# Designing a minibinder for the archaeal UPF0179 protein ENL31_00475

This site on ENL31_00475 poses a mixed chemical problem. It presents an exposed strand, aromatic and aliphatic patches, and loops of both charges, so a binder must cover nonpolar surface while satisfying the polar groups it buries.

Target sequence: MITLIGQSLAKEGFEFQYRGPLLECRSCKLKNVCFNLDEGKWYRITKVRDKEHECKIHEGGKVVTVEVEEIPVPIAISTKNVVEGETIAYKPINCKEYACEYYHFCHPLGLRDGFKIKIVKVVDNIECKGNKKNLKKVLVTW

Starting binder, 63 residues: GVEVYEFDDYKELKKFLKKNHKKPADELSSLRIAYLKEEDEDGTTRYYVFEDGDKIFLKIIRN

This is the structural model for those sequences.
Amino acid sequence: MITLIGQSLAKEGFEFQYRGPLLECRSCKLKNVCFNLDEGKWYRITKVRDKEHECKIHEGGKVVTVEVEEIPVPIAISTKNVVEGETIAYKPINCKEYACEYYHFCHPLGLRDGFKIKIVKVVDNIECKGNKKNLKKVLVTW
Amino acid sequence: GVEVYEFDDYKELKKFLKKNHKKPADELSSLRIAYLKEEDEDGTTRYYVFEDGDKIFLKIIRN
């Protein structure tokens, strides 16, 4: 799939998580290309095309057309048992420990209670310093 | 280490990034990216932007 990314970020192999459209971009003629990604999903740039466009939002004033592929998303889930290949209903983890090194895994952007997620890989166990038990780092798709 | 900064809006996040960090990290304020990773001779730095309530947070993790 194709999107636009700031010129300084346009490198093959670059991985990023998409946050969602900006309000300032609603009237932009390029929005259908910039907004074609899903919130919270992770992408890898597979090819940088040589087409540039002006953009007032990005540093340096330019965006570049890139080809991207969706990649599995790293998240934390609280479960005793997890099987690679299994589809489960996502259950949010509730904490306010912003400085925890695992916070962004426990609060994945774009996932809501009950979303069906497929476990692609079980990466590791997470030792929660708080009160969460059986935390596992997994790669998922949905 | 881990650093966490709090902002009232993306305008203030942008000021902070432009003053304290260089490309590509300042793109976090300009865009639809919630995460990026920089690797250089000094190691790896990971940047996360997230919202909770009406506040915006920047988390920086340095290895």
């Amino acid at each position: 799939m194709i999107t636009l990314i700031g010129q300084s970020l346009a490198k093959e192999g670059f991985e990023f998580q998409y946050r969602g459209p900006l309000l300032e971009c609603r009237s932009c003629k390029l929005k259908n290309v910039c907004f074609n990604l899903d919130e919270g999903k992770w992408y890898r740039i597979t090819k940088v095309r040589d087409k540039e466009h002006e953009c007032k939002i990005h540093e340096g004033g330019k965006v570049v057309t890139v080809e991207v592929e969706e990649i599995p998303v790293p998240i934390a889930i609280s479960t005793k048992n997890v099987v690679e290949g299994e589809t489960i209903a996502y259950k949010p983890i509730n904490c306010k420990e912003y400085a925890c090194e695992y916070y962004h895994f426990c609060h994945p952007l774009g996932l809501r209670d009950g979303f069906k997620i497929k476990i692609v890989k079980v990466v590791d166990n997470i030792e929660c310093k708080g009160n969460k038990k059986n935390l596992k780092k997994v790669l998922v798709t949905w | 280490g881990v650093e966490v900064y709090e902002f009232d809006d993306y305008k203030e996040l942008k000021k902070f990034l432009k003053k304290n960090h260089k490309k590509p990290a300042d793109e976090l304020s300009s865009l639809r990216i919630a995460y990026l990773k920089e690797e250089d001779e000094d190691g790896t730095t990971r940047y996360y932007v997230f919202e909770d309530g009406d506040k915006i947070f920047l988390k920086i993790i340095r290895n």

All structures and outcomes here come from a structural model and remain unverified by measurement. Each design makes replacements in the working design, the best binder so far, and is compared with it.

## Design 1

Problem: Does Lys59→Gln make a better or a worse binder?

Solution: A better one, as predicted. In binder strand 4, both side chains hydrogen-bond to the backbone of target Tyr98 and Cys100, so a charge seems unnecessary. Binder Val2 and Ile61 gain packing on target Glu101, which may explain the improvement. This becomes the working design.

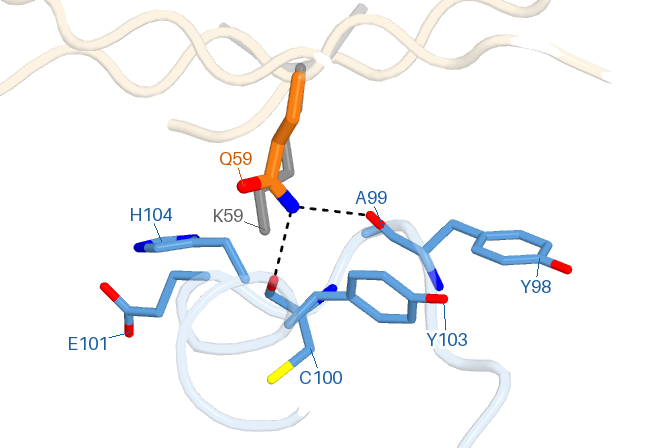
Lys59→Gln near target Tyr98 and Cys100, with the old side chain gray, the new one orange and target residues blue. In every panel, a dashed line is a polar contact in that particular model; the text counts only contacts that most of the models share.

## Design 2

Problem: If we introduce Leu31→Met, should the binder improve?

Solution: No, expect no meaningful change. The leucine in this binder loop only grazes target Gly20 and Leu22. Methionine rests against Leu22 without evident benefit, so leucine stays.

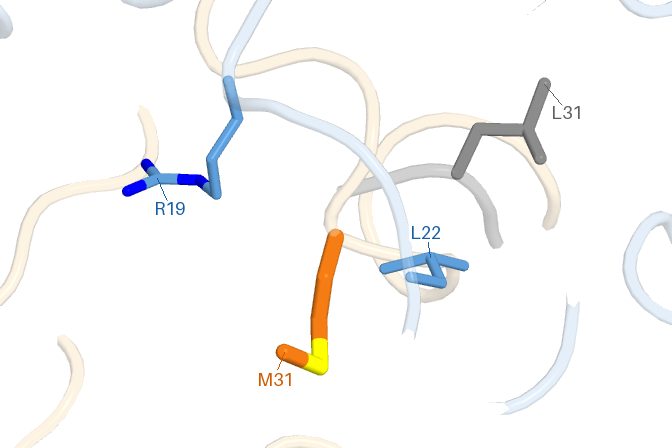
Leu31→Met near target Arg19 and Leu22, with the old binder laid onto the new pose.

## Design 3

Problem: What is the expected effect of Phe50→Gln on binding?

Solution: It is expected to diminish binding. In binder strand 3, phenylalanine lies against target Tyr98 and Tyr103. Glutamine keeps Tyr103 and hydrogen-bonds to the target's His107 backbone, but loses Tyr98. These aromatic rings probably prefer a broad nonpolar partner, and phenylalanine stays.

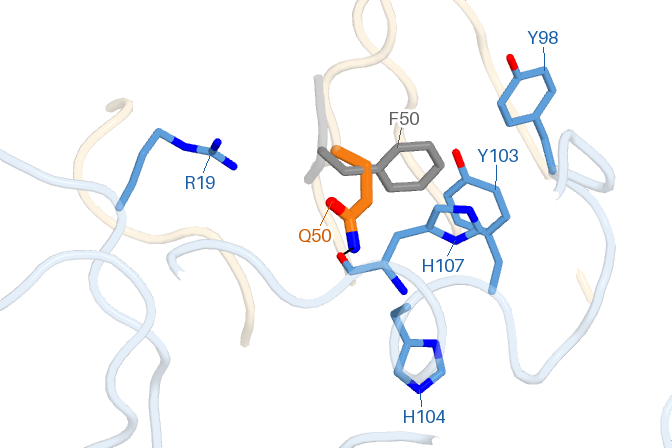
Phe50→Gln near target Tyr98, Tyr103 and His107.

## Design 4

Problem: Does Ser29→Ile + Leu36→Arg + Tyr48→Thr gain or lose affinity?

Solution: Neither; predicted affinity is about the same. Ile29 brushes target Leu22, where serine had no steady contact. Arg36 gives up leucine's packing on target Phe14, and Thr48 still touches target His104 but loses tyrosine's hydrogen bond. These losses are tolerated or offset, and nothing is carried forward.

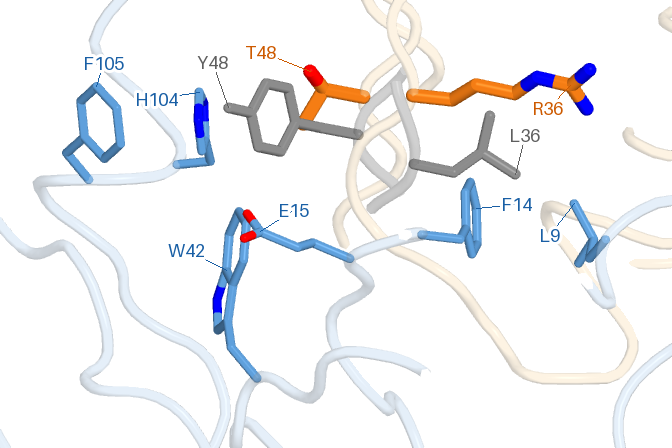
Tyr48→Thr and Leu36→Arg near target His104, Phe14 and Leu9.

## Design 5

Problem: Is the binder better or worse with Tyr10→Lys + Leu31→Met + Leu36→Met?

Solution: It is predicted to be better. In binder helix 1, Tyr10 only skims target Arg19, whereas lysine forms a salt bridge with target Glu24. Met31 now leans on Arg19, and Met36 adds target Leu9 to the Phe14 contact. This comparison cannot divide the credit, and all three enter the working design.

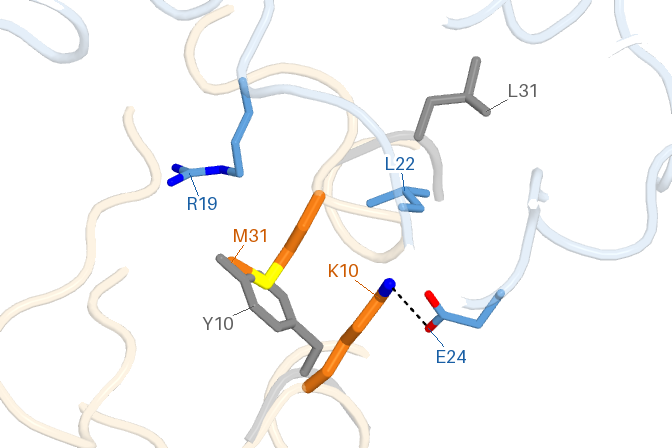
Leu31→Met and Tyr10→Lys near target Arg19, Leu22 and Glu24, with the old binder laid onto the new pose.

## Design 6

Problem: Should we expect Arg46→Asp to improve the binder?

Solution: No, expect little change. Neither side chain at this strand 3 position makes steady contact with the target, which probably explains why reversing the charge is tolerated. Arginine stays.

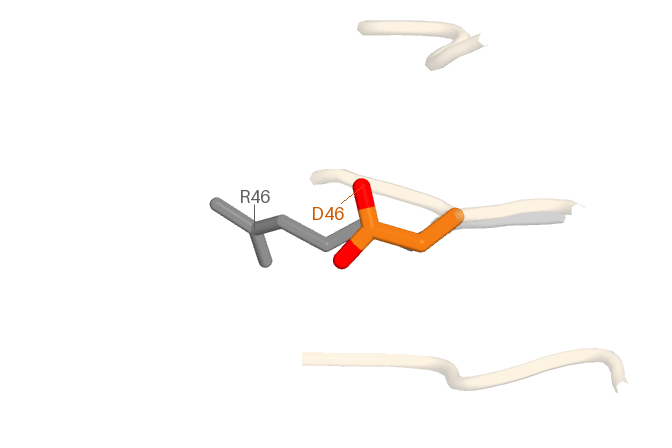
Arg46→Asp, with no target residue close enough to be drawn.

## Design 7

Problem: How is Lys10→Tyr expected to affect binding?

Solution: It is expected to weaken binding. The salt bridge to target Glu24 disappears, and binder Met31 loses its packing on target Arg19. This lone reversal suggests that lysine contributes to the gain in Design 5, so it is kept.

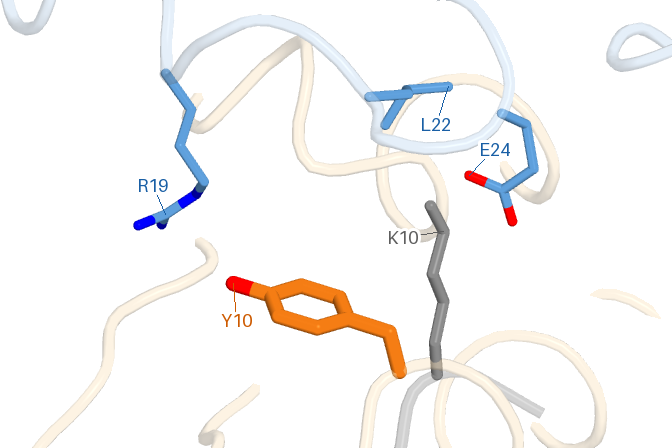
Lys10→Tyr near target Arg19 and Glu24.

## Design 8

Problem: Does affinity rise or fall with Glu27→Lys + Tyr35→Phe + Tyr48→Gln?

Solution: Predicted affinity falls sharply. In binder helix 2, Glu27 hydrogen-bonds to target His58 and the Glu59 backbone, while lysine only touches target Leu9. Phe35 keeps target Trp42 but loses Phe16 and the backbone pairing with Gln17. Gln48 loses the hydrogen bond to target His104. No single replacement can be blamed, and none is kept.

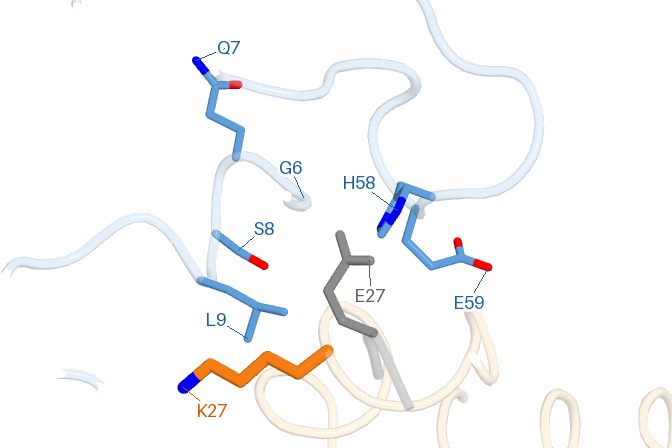
Glu27→Lys near target Leu9, His58 and Glu59.

## Design 9

Problem: Does Ser29→Glu make a better or a worse binder?

Solution: A far worse one, as modelled. Serine in binder helix 2 just reaches target Glu59, and glutamate puts a like charge beside it. Neutral isoleucine was tolerated within Design 4, so repulsion is a likelier cause than size. Serine stays.

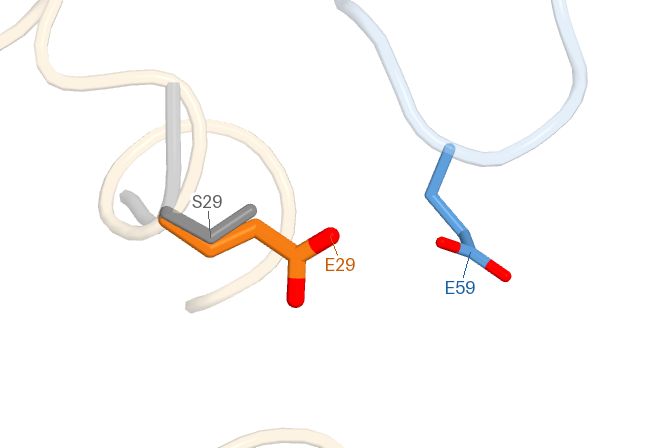
Ser29→Glu near target Glu59.

## Design 10

Problem: If we introduce Pro24→Val, should the binder improve?

Solution: Yes, improvement is expected. Proline in binder helix 2 rests on target Ser8 and Leu9, whereas valine hardly reaches Leu9, so direct contacts do not explain the gain. The helix may settle differently, since binder Lys23 now packs on Leu9 and Asp26 on target His58. Valine joins the working design.

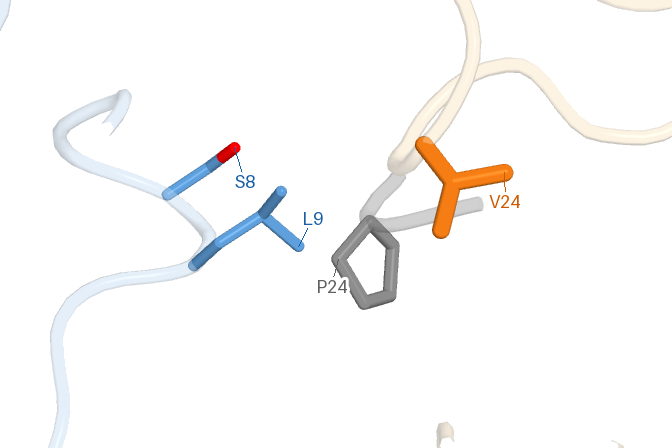
Pro24→Val near target Ser8 and Leu9.

## Design 11

Problem: What is the expected effect of Met31→Ser on binding?

Solution: It is expected to diminish binding greatly. Serine keeps the backbone hydrogen bond to target Arg19 but not the packing, and binder Arg32 loses its backbone bond to target Gly20. Since leucine and methionine performed alike, this loop probably needs nonpolar bulk. Methionine stays.

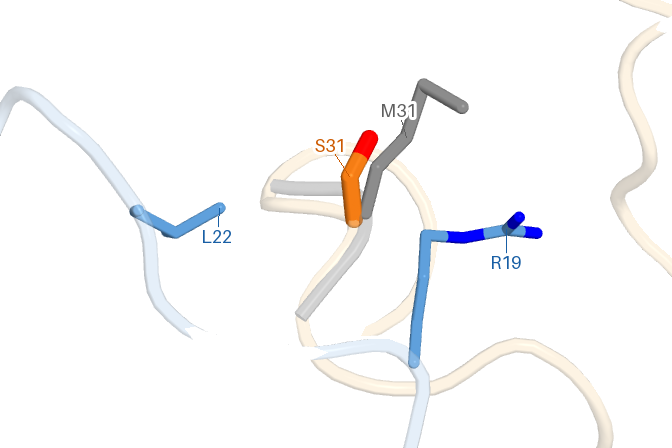
Met31→Ser near target Arg19 and Leu22.

## Design 12

Problem: Does Asp26→Tyr gain or lose affinity?

Solution: It is predicted to lose a great deal. Despite lying near the like charge of target Glu59, aspartate hydrogen-bonds to that residue's backbone and fits against Ile57 and His58. Tyrosine touches His58 and Glu59 but loses the bond and Ile57, which apparently outweighs any relief from repulsion. Aspartate stays.

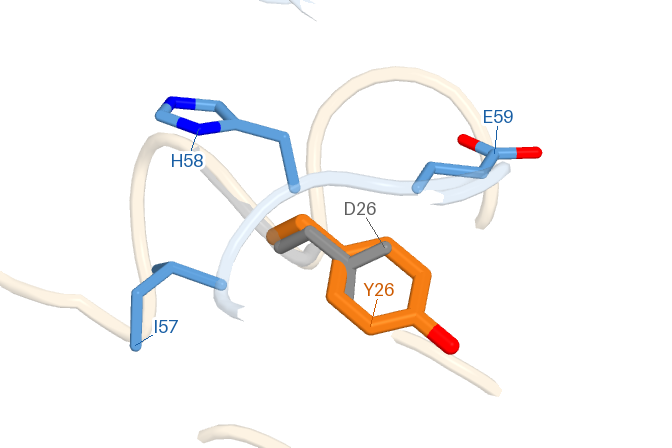
Asp26→Tyr near target Ile57, His58 and Glu59.

## Design 13

Problem: Is the binder better or worse with Val2→Tyr + Arg32→Leu + Gln59→Asn?

Solution: It is predicted to be far worse. Arg32, in the binder loop, hydrogen-bonds to target Thr3 and the backbone of Leu4 and Cys34, which leucine's side chain cannot do. Tyr2 loses target Ala99, and the shorter Asn59 no longer bonds to target Tyr98. Any of these may contribute, and all are dropped.

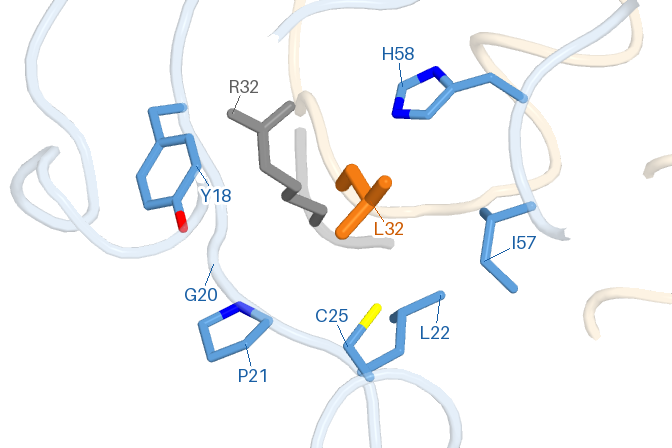
Arg32→Leu near target Tyr18, Leu22, Ile57 and His58.

## Design 14

Problem: Should we expect Glu27→His + Tyr35→Val + Phe50→Glu to improve the binder?

Solution: No, expect a steep decline. The original residues engage target His58, Trp42 and Tyr98 respectively, so separate patches are disturbed at once. The model cannot place this variant reliably, leaving its new contacts unknown. The working design stands.

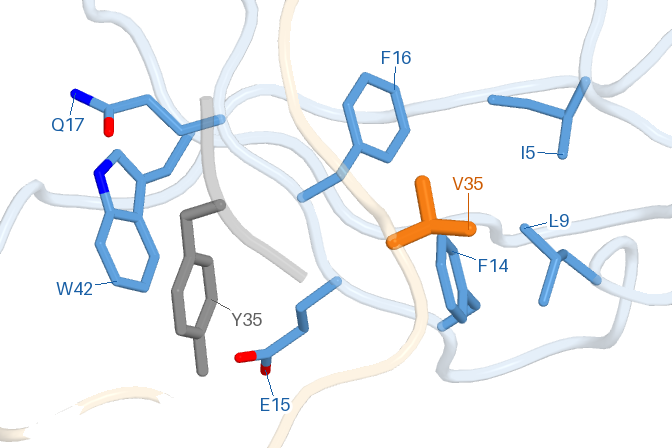
Tyr35→Val near target Phe16, Gln17 and Trp42, with the variant laid onto the earlier design's pose.

## Design 15

Problem: How is Met36→Gly expected to affect binding?

Solution: It is expected to weaken binding. Methionine in binder strand 2 covers target Leu9 and Phe14, while glycine only skims Phe14, Glu15 and Phe16. Arginine also packed poorly yet was tolerated within Design 4, so glycine may additionally loosen the strand. Methionine stays.

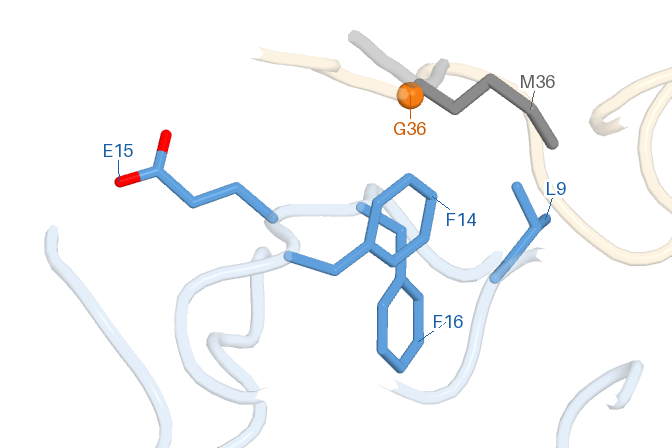
Met36→Gly near target Leu9 and Phe14.

## Design 16

Problem: Does affinity rise or fall with Arg32→Glu?

Solution: Predicted affinity falls sharply. Glutamate still lies against target Tyr18 and Leu22, but the hydrogen bonds to Thr3, Leu4 and Cys34 vanish. The pocket appears to need a long hydrogen-bond donor, which a carboxylate cannot supply. Arginine stays.

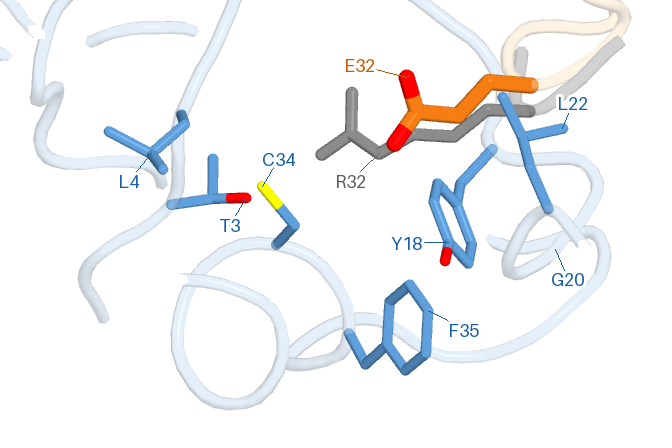
Arg32→Glu near target Thr3, Leu4, Tyr18, Leu22 and Cys34.

## Design 17

Problem: Does Val2→Tyr + Lys14→Tyr + Phe50→Val make a better or a worse binder?

Solution: A far worse one, as modelled. Tyr2 adds hydrogen bonds to the backbone of target Ala99 and Cys100, but Tyr14 trades lysine's salt bridge with target Glu59 for a hydrogen bond. Val50 loses target Tyr98, echoing Design 3, though its share is not isolated. None is kept.

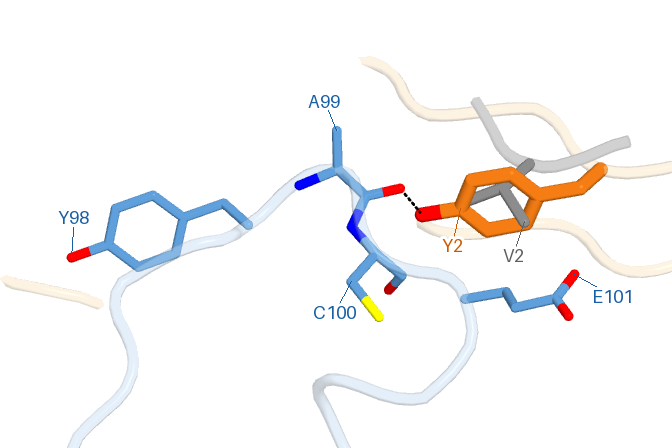
Val2→Tyr near target Ala99, Cys100 and Glu101.

## Design 18

Problem: If we introduce Val4→Leu + Asp26→Asn + Arg32→Thr, should the binder improve?

Solution: No, expect a large decline. Leu4 preserves valine's packing on target Tyr98 and Ala99. Asn26 loses the hydrogen bond to the target's Glu59 backbone, and Thr32 loses arginine's side-chain bonds. Designs 12 and 16 make these last two the likely causes. All are dropped.

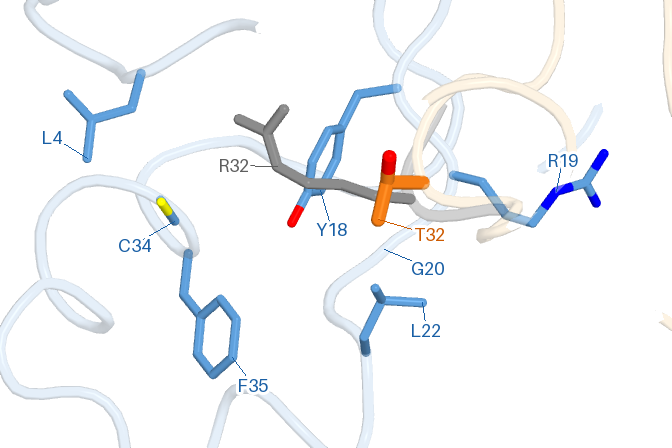
Arg32→Thr near target Leu4, Arg19, Leu22 and Cys34.

## Design 19

Problem: What is the expected effect of Lys18→Asn on binding?

Solution: It is expected to have essentially no effect. Lysine in binder helix 1 forms a salt bridge with target Glu59, while asparagine has no steady partner. Binder Lys14 also pairs with Glu59, perhaps making this bridge redundant. Lysine stays.

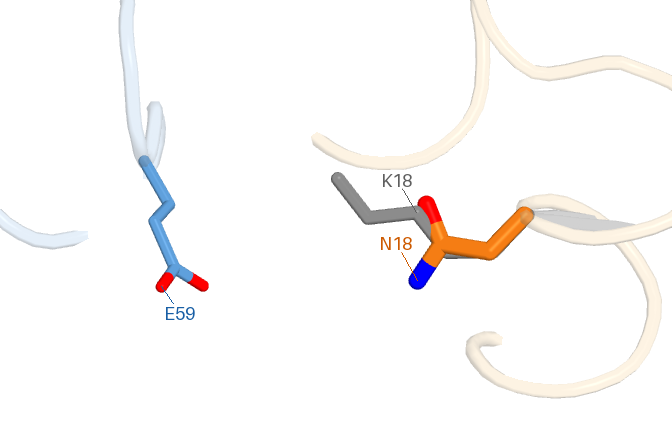
Lys18→Asn near target Glu59.

## What this target wants

The best binder is Design 10, carrying Tyr10→Lys + Pro24→Val + Leu31→Met + Leu36→Met + Lys59→Gln. It is predicted to be far better than the start, with a confidently modelled interface.

Final sequence: GVEVYEFDDKKELKKFLKKNHKKVADELSSMRIAYMKEEDEDGTTRYYVFEDGDKIFLQIIRN

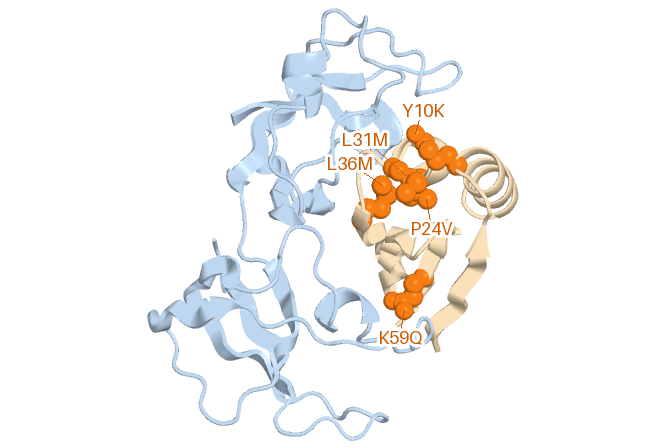
The final complex, with the target pale blue, the binder pale orange and side chains that differ from the start as orange spheres.

The predictions favor a binder whose loop and second strand pair with the target backbone from Gln17 to Gly20, anchored by binder Arg32 donating hydrogen bonds into its pocket. They favor nonpolar bulk at binder position 31, a substantial side chain at 36, and phenylalanine at 50 against target Tyr98 and Tyr103. Binder Glu27 and Tyr35 also look worth keeping, although they change only in combinations.

Around this core, the predictions favor binder Lys10 opposite target Glu24, valine over proline at 24, and Asp26 and Gln59 bonding to target backbone. Binder positions 18 and 46 appear tolerant. They argue against an acid at binder position 29 or 32, tyrosine at 26, serine at 31, glycine at 36 and loss of the ring at 50.